The target was a bacterial mRNA interferase toxin of the RelE/StbE family, part of a type II toxin-antitoxin system. Its binding site combined a helical surface with neighbouring strands, and the binder was a 121-residue nanobody.

Target sequence: MEIKFTNKAQKQYANLPHTIQKKVDKQIVFLLQDHRHPSLNAKKYSTATGDLWQARIDKSYRLYFFIENPHYIVVSVINHPK

Starting nanobody: QVQLVETGGGLVQPGGSLRLSCAASGFTLIIIVLGWARQVPGKGLEWVSYIDSDGDTWYQDSVKGRFTISRDNAKSTVYLQMNSLKPEDTAVYYCATVYWDPAENIIKVSWGQGTQVTVSS

Modelled complex:
């Protein structure tokens, strides 16, 4: 599996403080091993267009992705959980 | 192109020690982590330990206090010192790097050839 960022998600990541970027990097390493790795605290939300996955970065930040083999498609990295 | 070459595997008795080495070359991309994963018989691949670009280390819980990862600052060589080895540490150990390919907006993993570590009486 490889991880692809949308242009939006890449810009969001690049604008994060370095300390948050490191937390995202750690979760990316776990995601590459297994999207169900316990450290991700991953949740699935089924939608009409497919399953959207949420991984926890920390208290405030979340990473959102779709699974489209052989890629994880990261579509958002944002502060403010719902 | 990233190339990773491991050495140092072998057969050792429980409680023994081994030191794995990985010579890394061909780095033209942004490195996220460099470290070690292992393939345990009958199980999937799992990360063991890595060093990030800031020099911060990570260890999986089952090896904390027993394994130590280090990097030679003057060389692209990473080491895994494995002490107090247990039969459950028996696996093929791969040097691995997670890196950013900015041309494709893709994060990739590169693997070495693997080195067998066997812990058995």
């Amino acid at each position: 599996m490889e991880i692809k960022f949308t242009n939006k998600a890449q810009k969001q990541y690049a604008n994060l403080p370095h300390t948050i970027q490191k937390k995202v990097d750690k979760q990316i390493v776990f995601l590459l091993q297994d999207h169900r790795h316990p450290s991700l605290n991953a949740k699935k939300y089924s939608t009409a267009t497919g399953d959207l996955w949420q991984a926890r970065i920390d208290k405030s930040y979340r990473l959102y992705f779709f699974i489209e083999n052989p890629h994880y498609i990261v579509v958002s990295v944002i502060n403010h959980p719902k | 192109q990233v190339q990773l070459v491991e050495t140092g595997g072998g057969l050792v008795q429980p409680g023994g020690s081994l030191r794995l080495s990985c010579a890394a070359s061909g780095f033209t991309l942004i490195i996220i982590v460099l470290g070690w994963a292992r393939q345990v018989p009958g199980k999937g691949l799992e990360w063991v330990s890595y060093i990030d670009s800031d020099g911060d280390t990570w260890y999986q819980d089952s090896v904390k206090g027993r394994f130590t990862i280090s990097r030679d600052n003057a060389k692209s060589t990473v080491y895994l010192q494995m002490n107090s080895l247990k039969p459950e540490d028996t696996a093929v150990y791969y040097c691995a790097t997670v890196y950013w390919d900015p041309a494709e907006n893709i994060i990739k993993v590169s693997w070495g050839q693997g080195t067998q570590v066997t812990v058995s009486s």

Numbering runs sequentially along each chain, not by an antibody scheme, and residues belong to the nanobody unless labelled as the target's. The helical surface included target H18, K22 and D25 and a hydrophobic patch of target I28, V29, F30 and L32, while one strand supplied target E2 to F5. All structures and outcomes were computed predictions, assessed at the interface, and none was measured. Each mutant was built on the current lead, initially the starting nanobody.

In Y50G/N105S, the original Y50 in CDR2 rested against target V29, while N105 in CDR3 touched target Q10 and shared a backbone hydrogen bond with target F5. The pair was predicted to weaken binding greatly and was dropped. No reliable bound arrangement emerged. Losing the aromatic ring may have been costly, but the swaps were not separated.

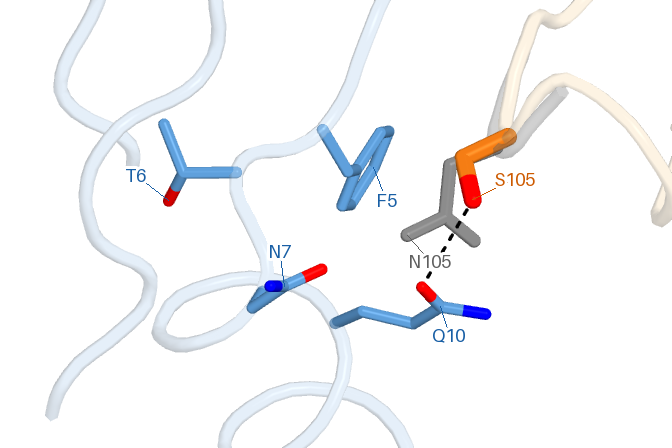
N105S is shown beside target F5, T6, N7 and Q10, with the old side chain gray, the new one orange and target residues blue. Dashes in these pictures mark polar contacts in a single prediction; the discussion ignores those that don't recur across predictions.

D54E/I106V/V109S changed D54, which hydrogen-bonded to target H18 and formed a salt bridge with target K22; I106, which lay against target E2 and K4; and V109, which touched target L32. This mutant was expected to surpass the starting nanobody in binding and became the current lead. E54 and V106 kept their predecessors' contacts, whereas S109 had no steady partner. Elsewhere, K108 gained a salt bridge with target E2, E104 came near that same acid, and V98 reached target V29. W47 lost its hydrogen bonds to target V29 and Q33, and W100 left target F5. The gain may have reflected this wider resettling.

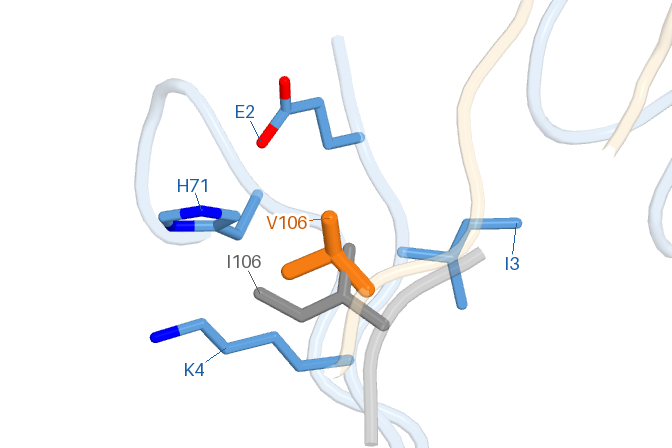
I106V is shown with target E2, I3, K4 and H71.

K108H replaced the CDR3 lysine that lay against target E2 and paired with its charge. Predicted binding was far worse than that of the current lead. H108 still touched and hydrogen-bonded to target E2, but the salt bridge was gone. Histidine is mostly neutral, which suggested that positive charge mattered here.

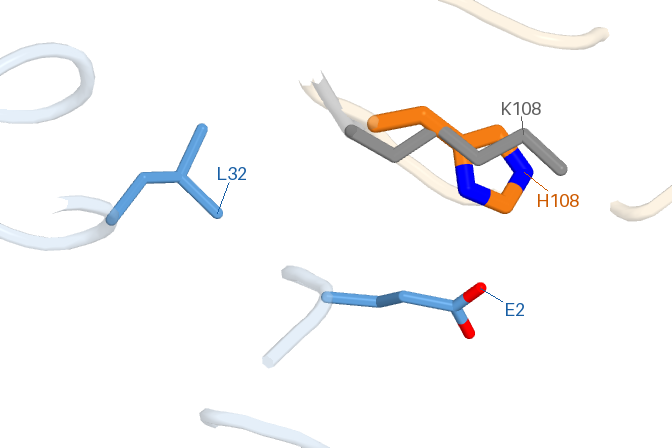
K108H is shown with target E2 and L32.

E54D/V106I restored two starting residues, where E54 engaged target H18 and K22 and V106 touched target E2 and K4. The modelled complex became less stable, so E54 and V106 stayed. The restored residues made the same contacts, but K108 lost its salt bridge with target E2. One or both of the earlier swaps therefore seemed to help, perhaps indirectly.

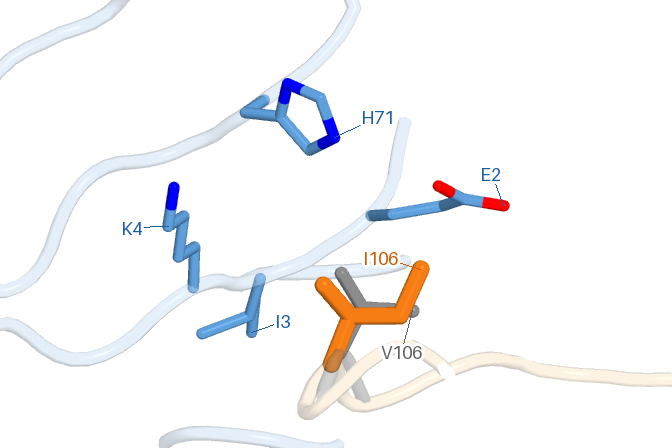
V106I is shown with target E2, I3, K4 and H71.

I32H/I107L altered I32 in CDR1, which touched target D25, and I107 in CDR3, which nestled against target I3, F5 and I28 and shared a backbone hydrogen bond with target I3. The mutant was predicted to bind about as tightly as the current lead and was not kept. H32 added a hydrogen bond to the backbone of target D25 and contact with target I28. L107 kept the backbone bond but lost target F5, so gains and losses may have cancelled.

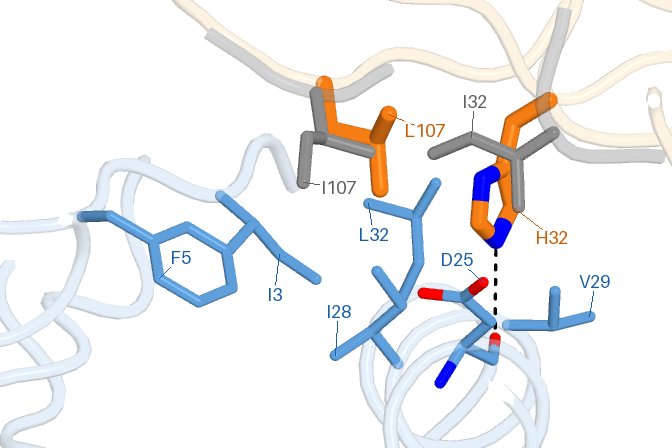
I32H/I107L is shown with target I3, F5, D25, I28, V29 and L32.

D52G removed a CDR2 salt bridge with target K22. The swap left predicted binding essentially unchanged and was not adopted. G52 made no lasting contact, while E54 settled against target H18. The nearby acids E54 and D56 probably made D52 dispensable in this setting.

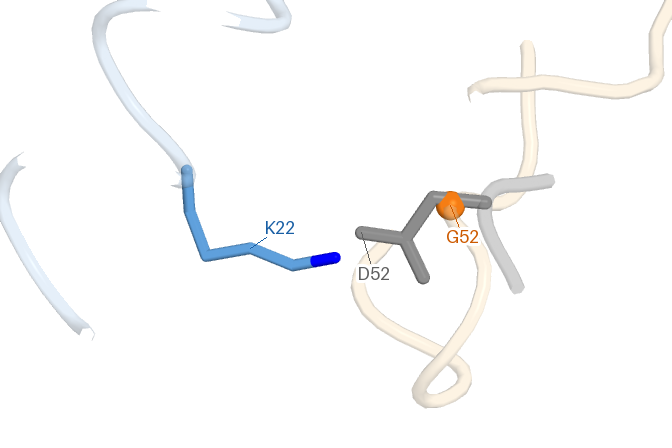
D52G is shown with target K22.

In D56G/V98I/W100Y, D56 had formed a salt bridge with target K22, V98 had touched target V29 and L32, and W100 had grazed target Q10. The mutant was expected roughly to equal the current lead in binding and was set aside. G56 only brushed target K22, I98 retained target L32 alone, and Y100 had no steady partner. Either the lost contacts mattered little or the swaps offset one another.

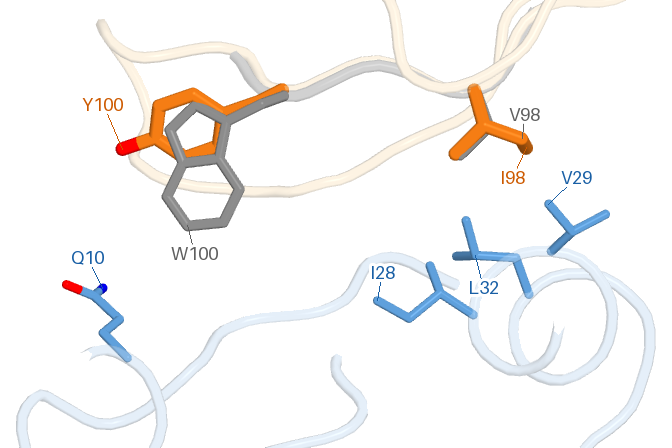
V98I/W100Y is shown with target Q10, I28, V29 and L32.

E104R/K108R changed two CDR3 neighbours of target E2: the like-charged E104 and the salt-bridging K108. Computed binding improved, and this mutant became the current lead. Both arginines formed salt bridges with target E2. Turning repulsion into attraction at position 104 was a plausible cause, although R108 may also have contributed.

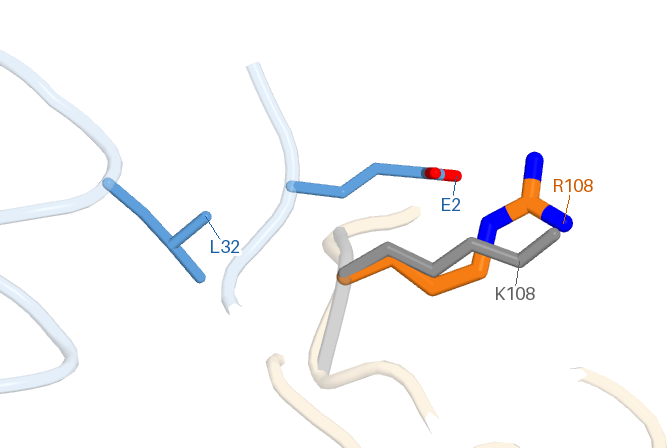
K108R is shown with target E2 and L32.

W100Y, now made alone, replaced a tryptophan that had no steady target contact. The complex was predicted to be more stable, and the swap was carried forward. Y100 also lacked a consistent partner, so the contacts did not explain the gain. Its earlier neutral showing had involved companion swaps and a different background.

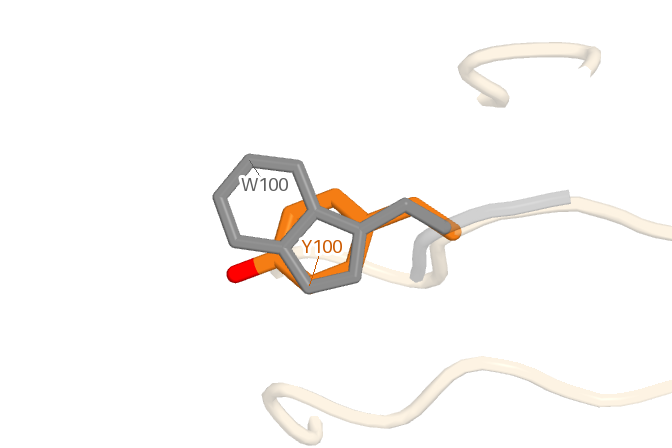
W100Y is shown with no target residue close enough to be drawn.

S109D replaced a CDR3 serine that lightly touched target L32. The mutant was predicted to bind far less tightly than the current lead. D109 remained at the fringe of target L32, and I107 lost its packing against target I3. A carboxylate was probably unwelcome beside a hydrophobic residue, where shedding water would go uncompensated.

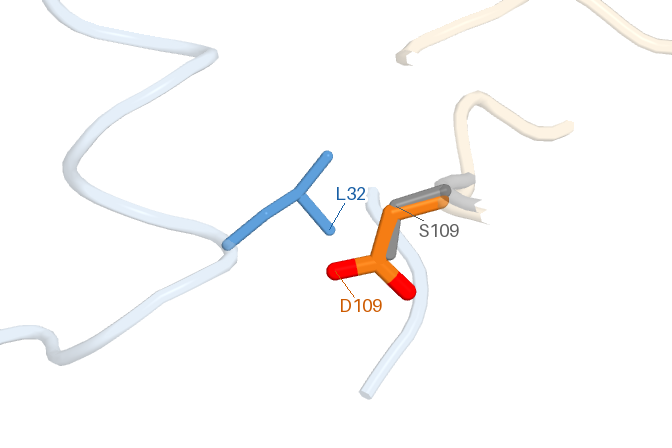
S109D is shown with target L32.

V33S/D56N/N105A changed V33, which packed against target V29; D56, which touched and salt-bridged target K22; and N105, which by then only skimmed target I3, K4 and Q10. Together they weakened predicted binding. All three new residues made only marginal contacts, and E54 also lost its salt bridge with target K22. Reduced hydrophobic packing and charge pairing were both plausible causes.

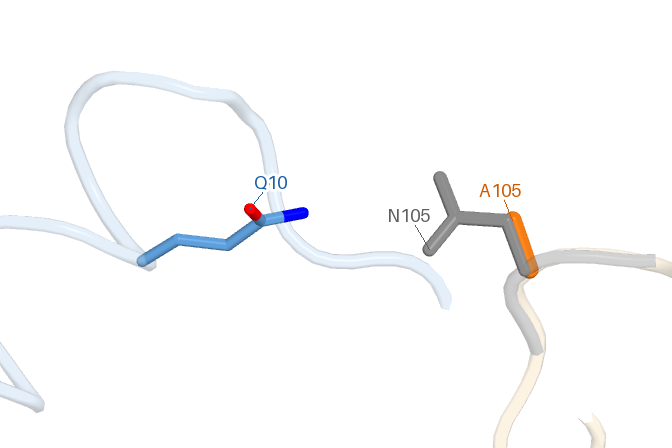
N105A is shown with target Q10.

R104E/R108K reverted the two arginines that formed salt bridges with target E2. The mutant was expected to fall short of the current lead in binding. K108 preserved its bridge, but E104 again placed like charges together, supporting the electrostatic reading of the earlier gain.

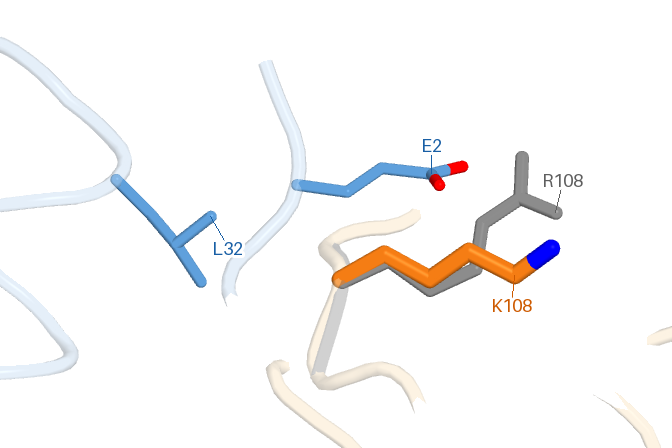
R108K is shown with target E2 and L32.

E54A/N105D replaced the glutamate bonded to target H18 and K22 and the asparagine that grazed target I3, K4 and Q10. Modelled binding was far worse than that of the current lead. A54 lost both the hydrogen bond and the salt bridge, while D105 stayed peripheral. The losses at position 54 offered the simplest explanation, though the new charge at 105 could also have hurt.

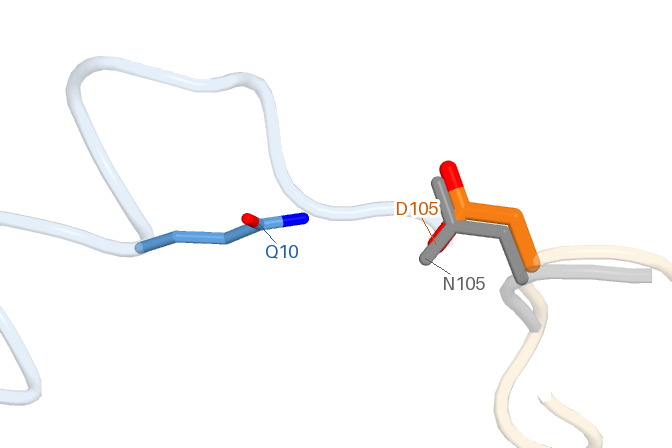
N105D is shown with target Q10.

V33Q exchanged the CDR1 valine resting on target V29. The predicted complex was much less stable. Q33 still touched target V29, now joined by Y50, but framework W47 lost contact with target F30. The longer, polar side chain probably disturbed the fit over the hydrophobic patch.

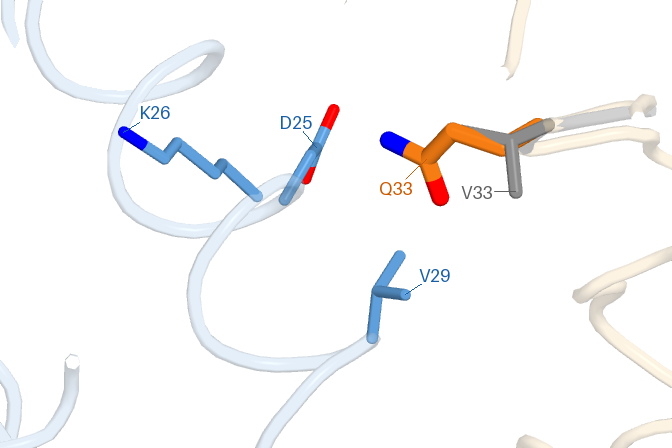
V33Q is shown with target D25, K26 and V29.

D52N/N105T altered an aspartate paired with target K22 and the asparagine loosely adjoining target I3, K4 and Q10. The mutant was predicted to bind less tightly than the current lead. N52 had no steady contact, and T105 only brushed target I3 and K4. Because D52G had been tolerated, the lost bridge alone was an unconvincing explanation, and the threonine may have contributed.

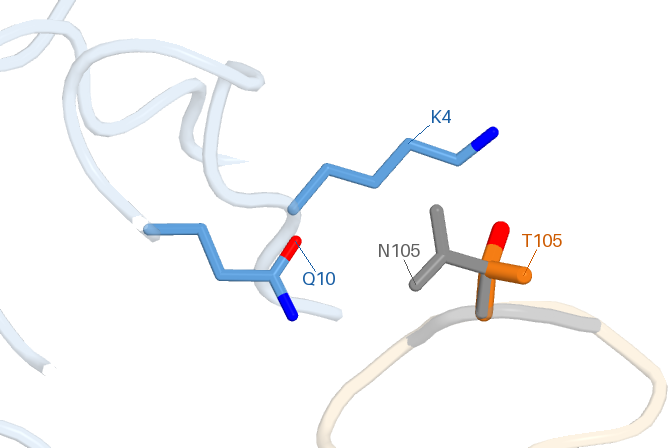
N105T is shown with target K4 and Q10.

N105W changed only that asparagine, with its glancing contacts to target I3, K4 and Q10. The swap weakened predicted binding. W105 grazed the same residues, so the contacts gave no explanation, although asparagine may have better suited the loop's shape.

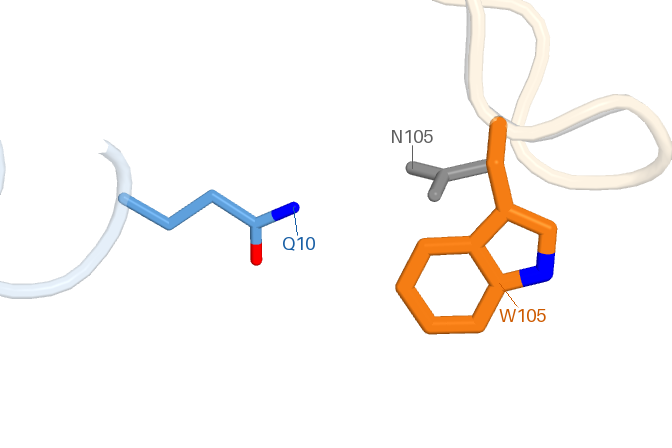
N105W is shown with target Q10.

The best design overall carried D54E/W100Y/E104R/I106V/K108R/V109S. It was predicted to bind far better than the starting nanobody, and its interface was modelled with confidence.

Final nanobody: QVQLVETGGGLVQPGGSLRLSCAASGFTLIIIVLGWARQVPGKGLEWVSYIDSEGDTWYQDSVKGRFTISRDNAKSTVYLQMNSLKPEDTAVYYCATVYYDPARNVIRSSWGQGTQVTVSS

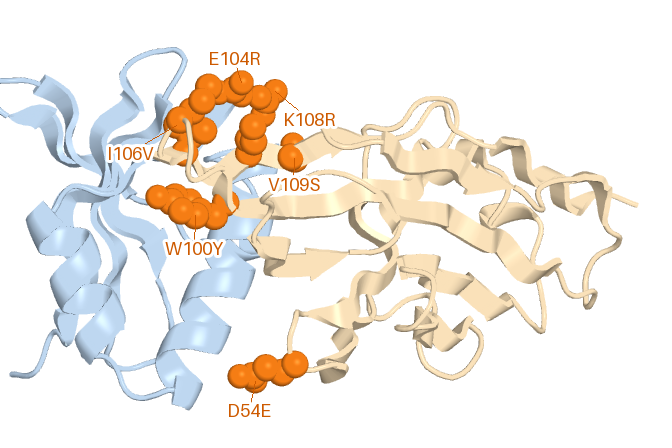
The whole final complex is shown with the target pale blue, the nanobody pale orange and side chains that differ from the start as orange spheres.

For this target, the predictions favored a hydrophobic centre flanked by complementary charges. V33, W47, W58 and V98 covered target V29, F30 and L32, while I107 paired with the backbone of target I3 and packed against target F5 and I28. In CDR3, the preferred design faced target E2 with arginines at 104 and 108, alongside V106. In CDR2, it faced target K22 with acids, of which E54 also reached target H18 and D52 could give way to glycine. Tyrosine at 100 and asparagine at 105 were favored for reasons their contacts did not reveal. The predictions argued against glutamine at 33, histidine at 108 and aspartate at 109. Less directly, since these came in combined swaps, they also argued against an acid at 104 and against truncating Y50 or E54.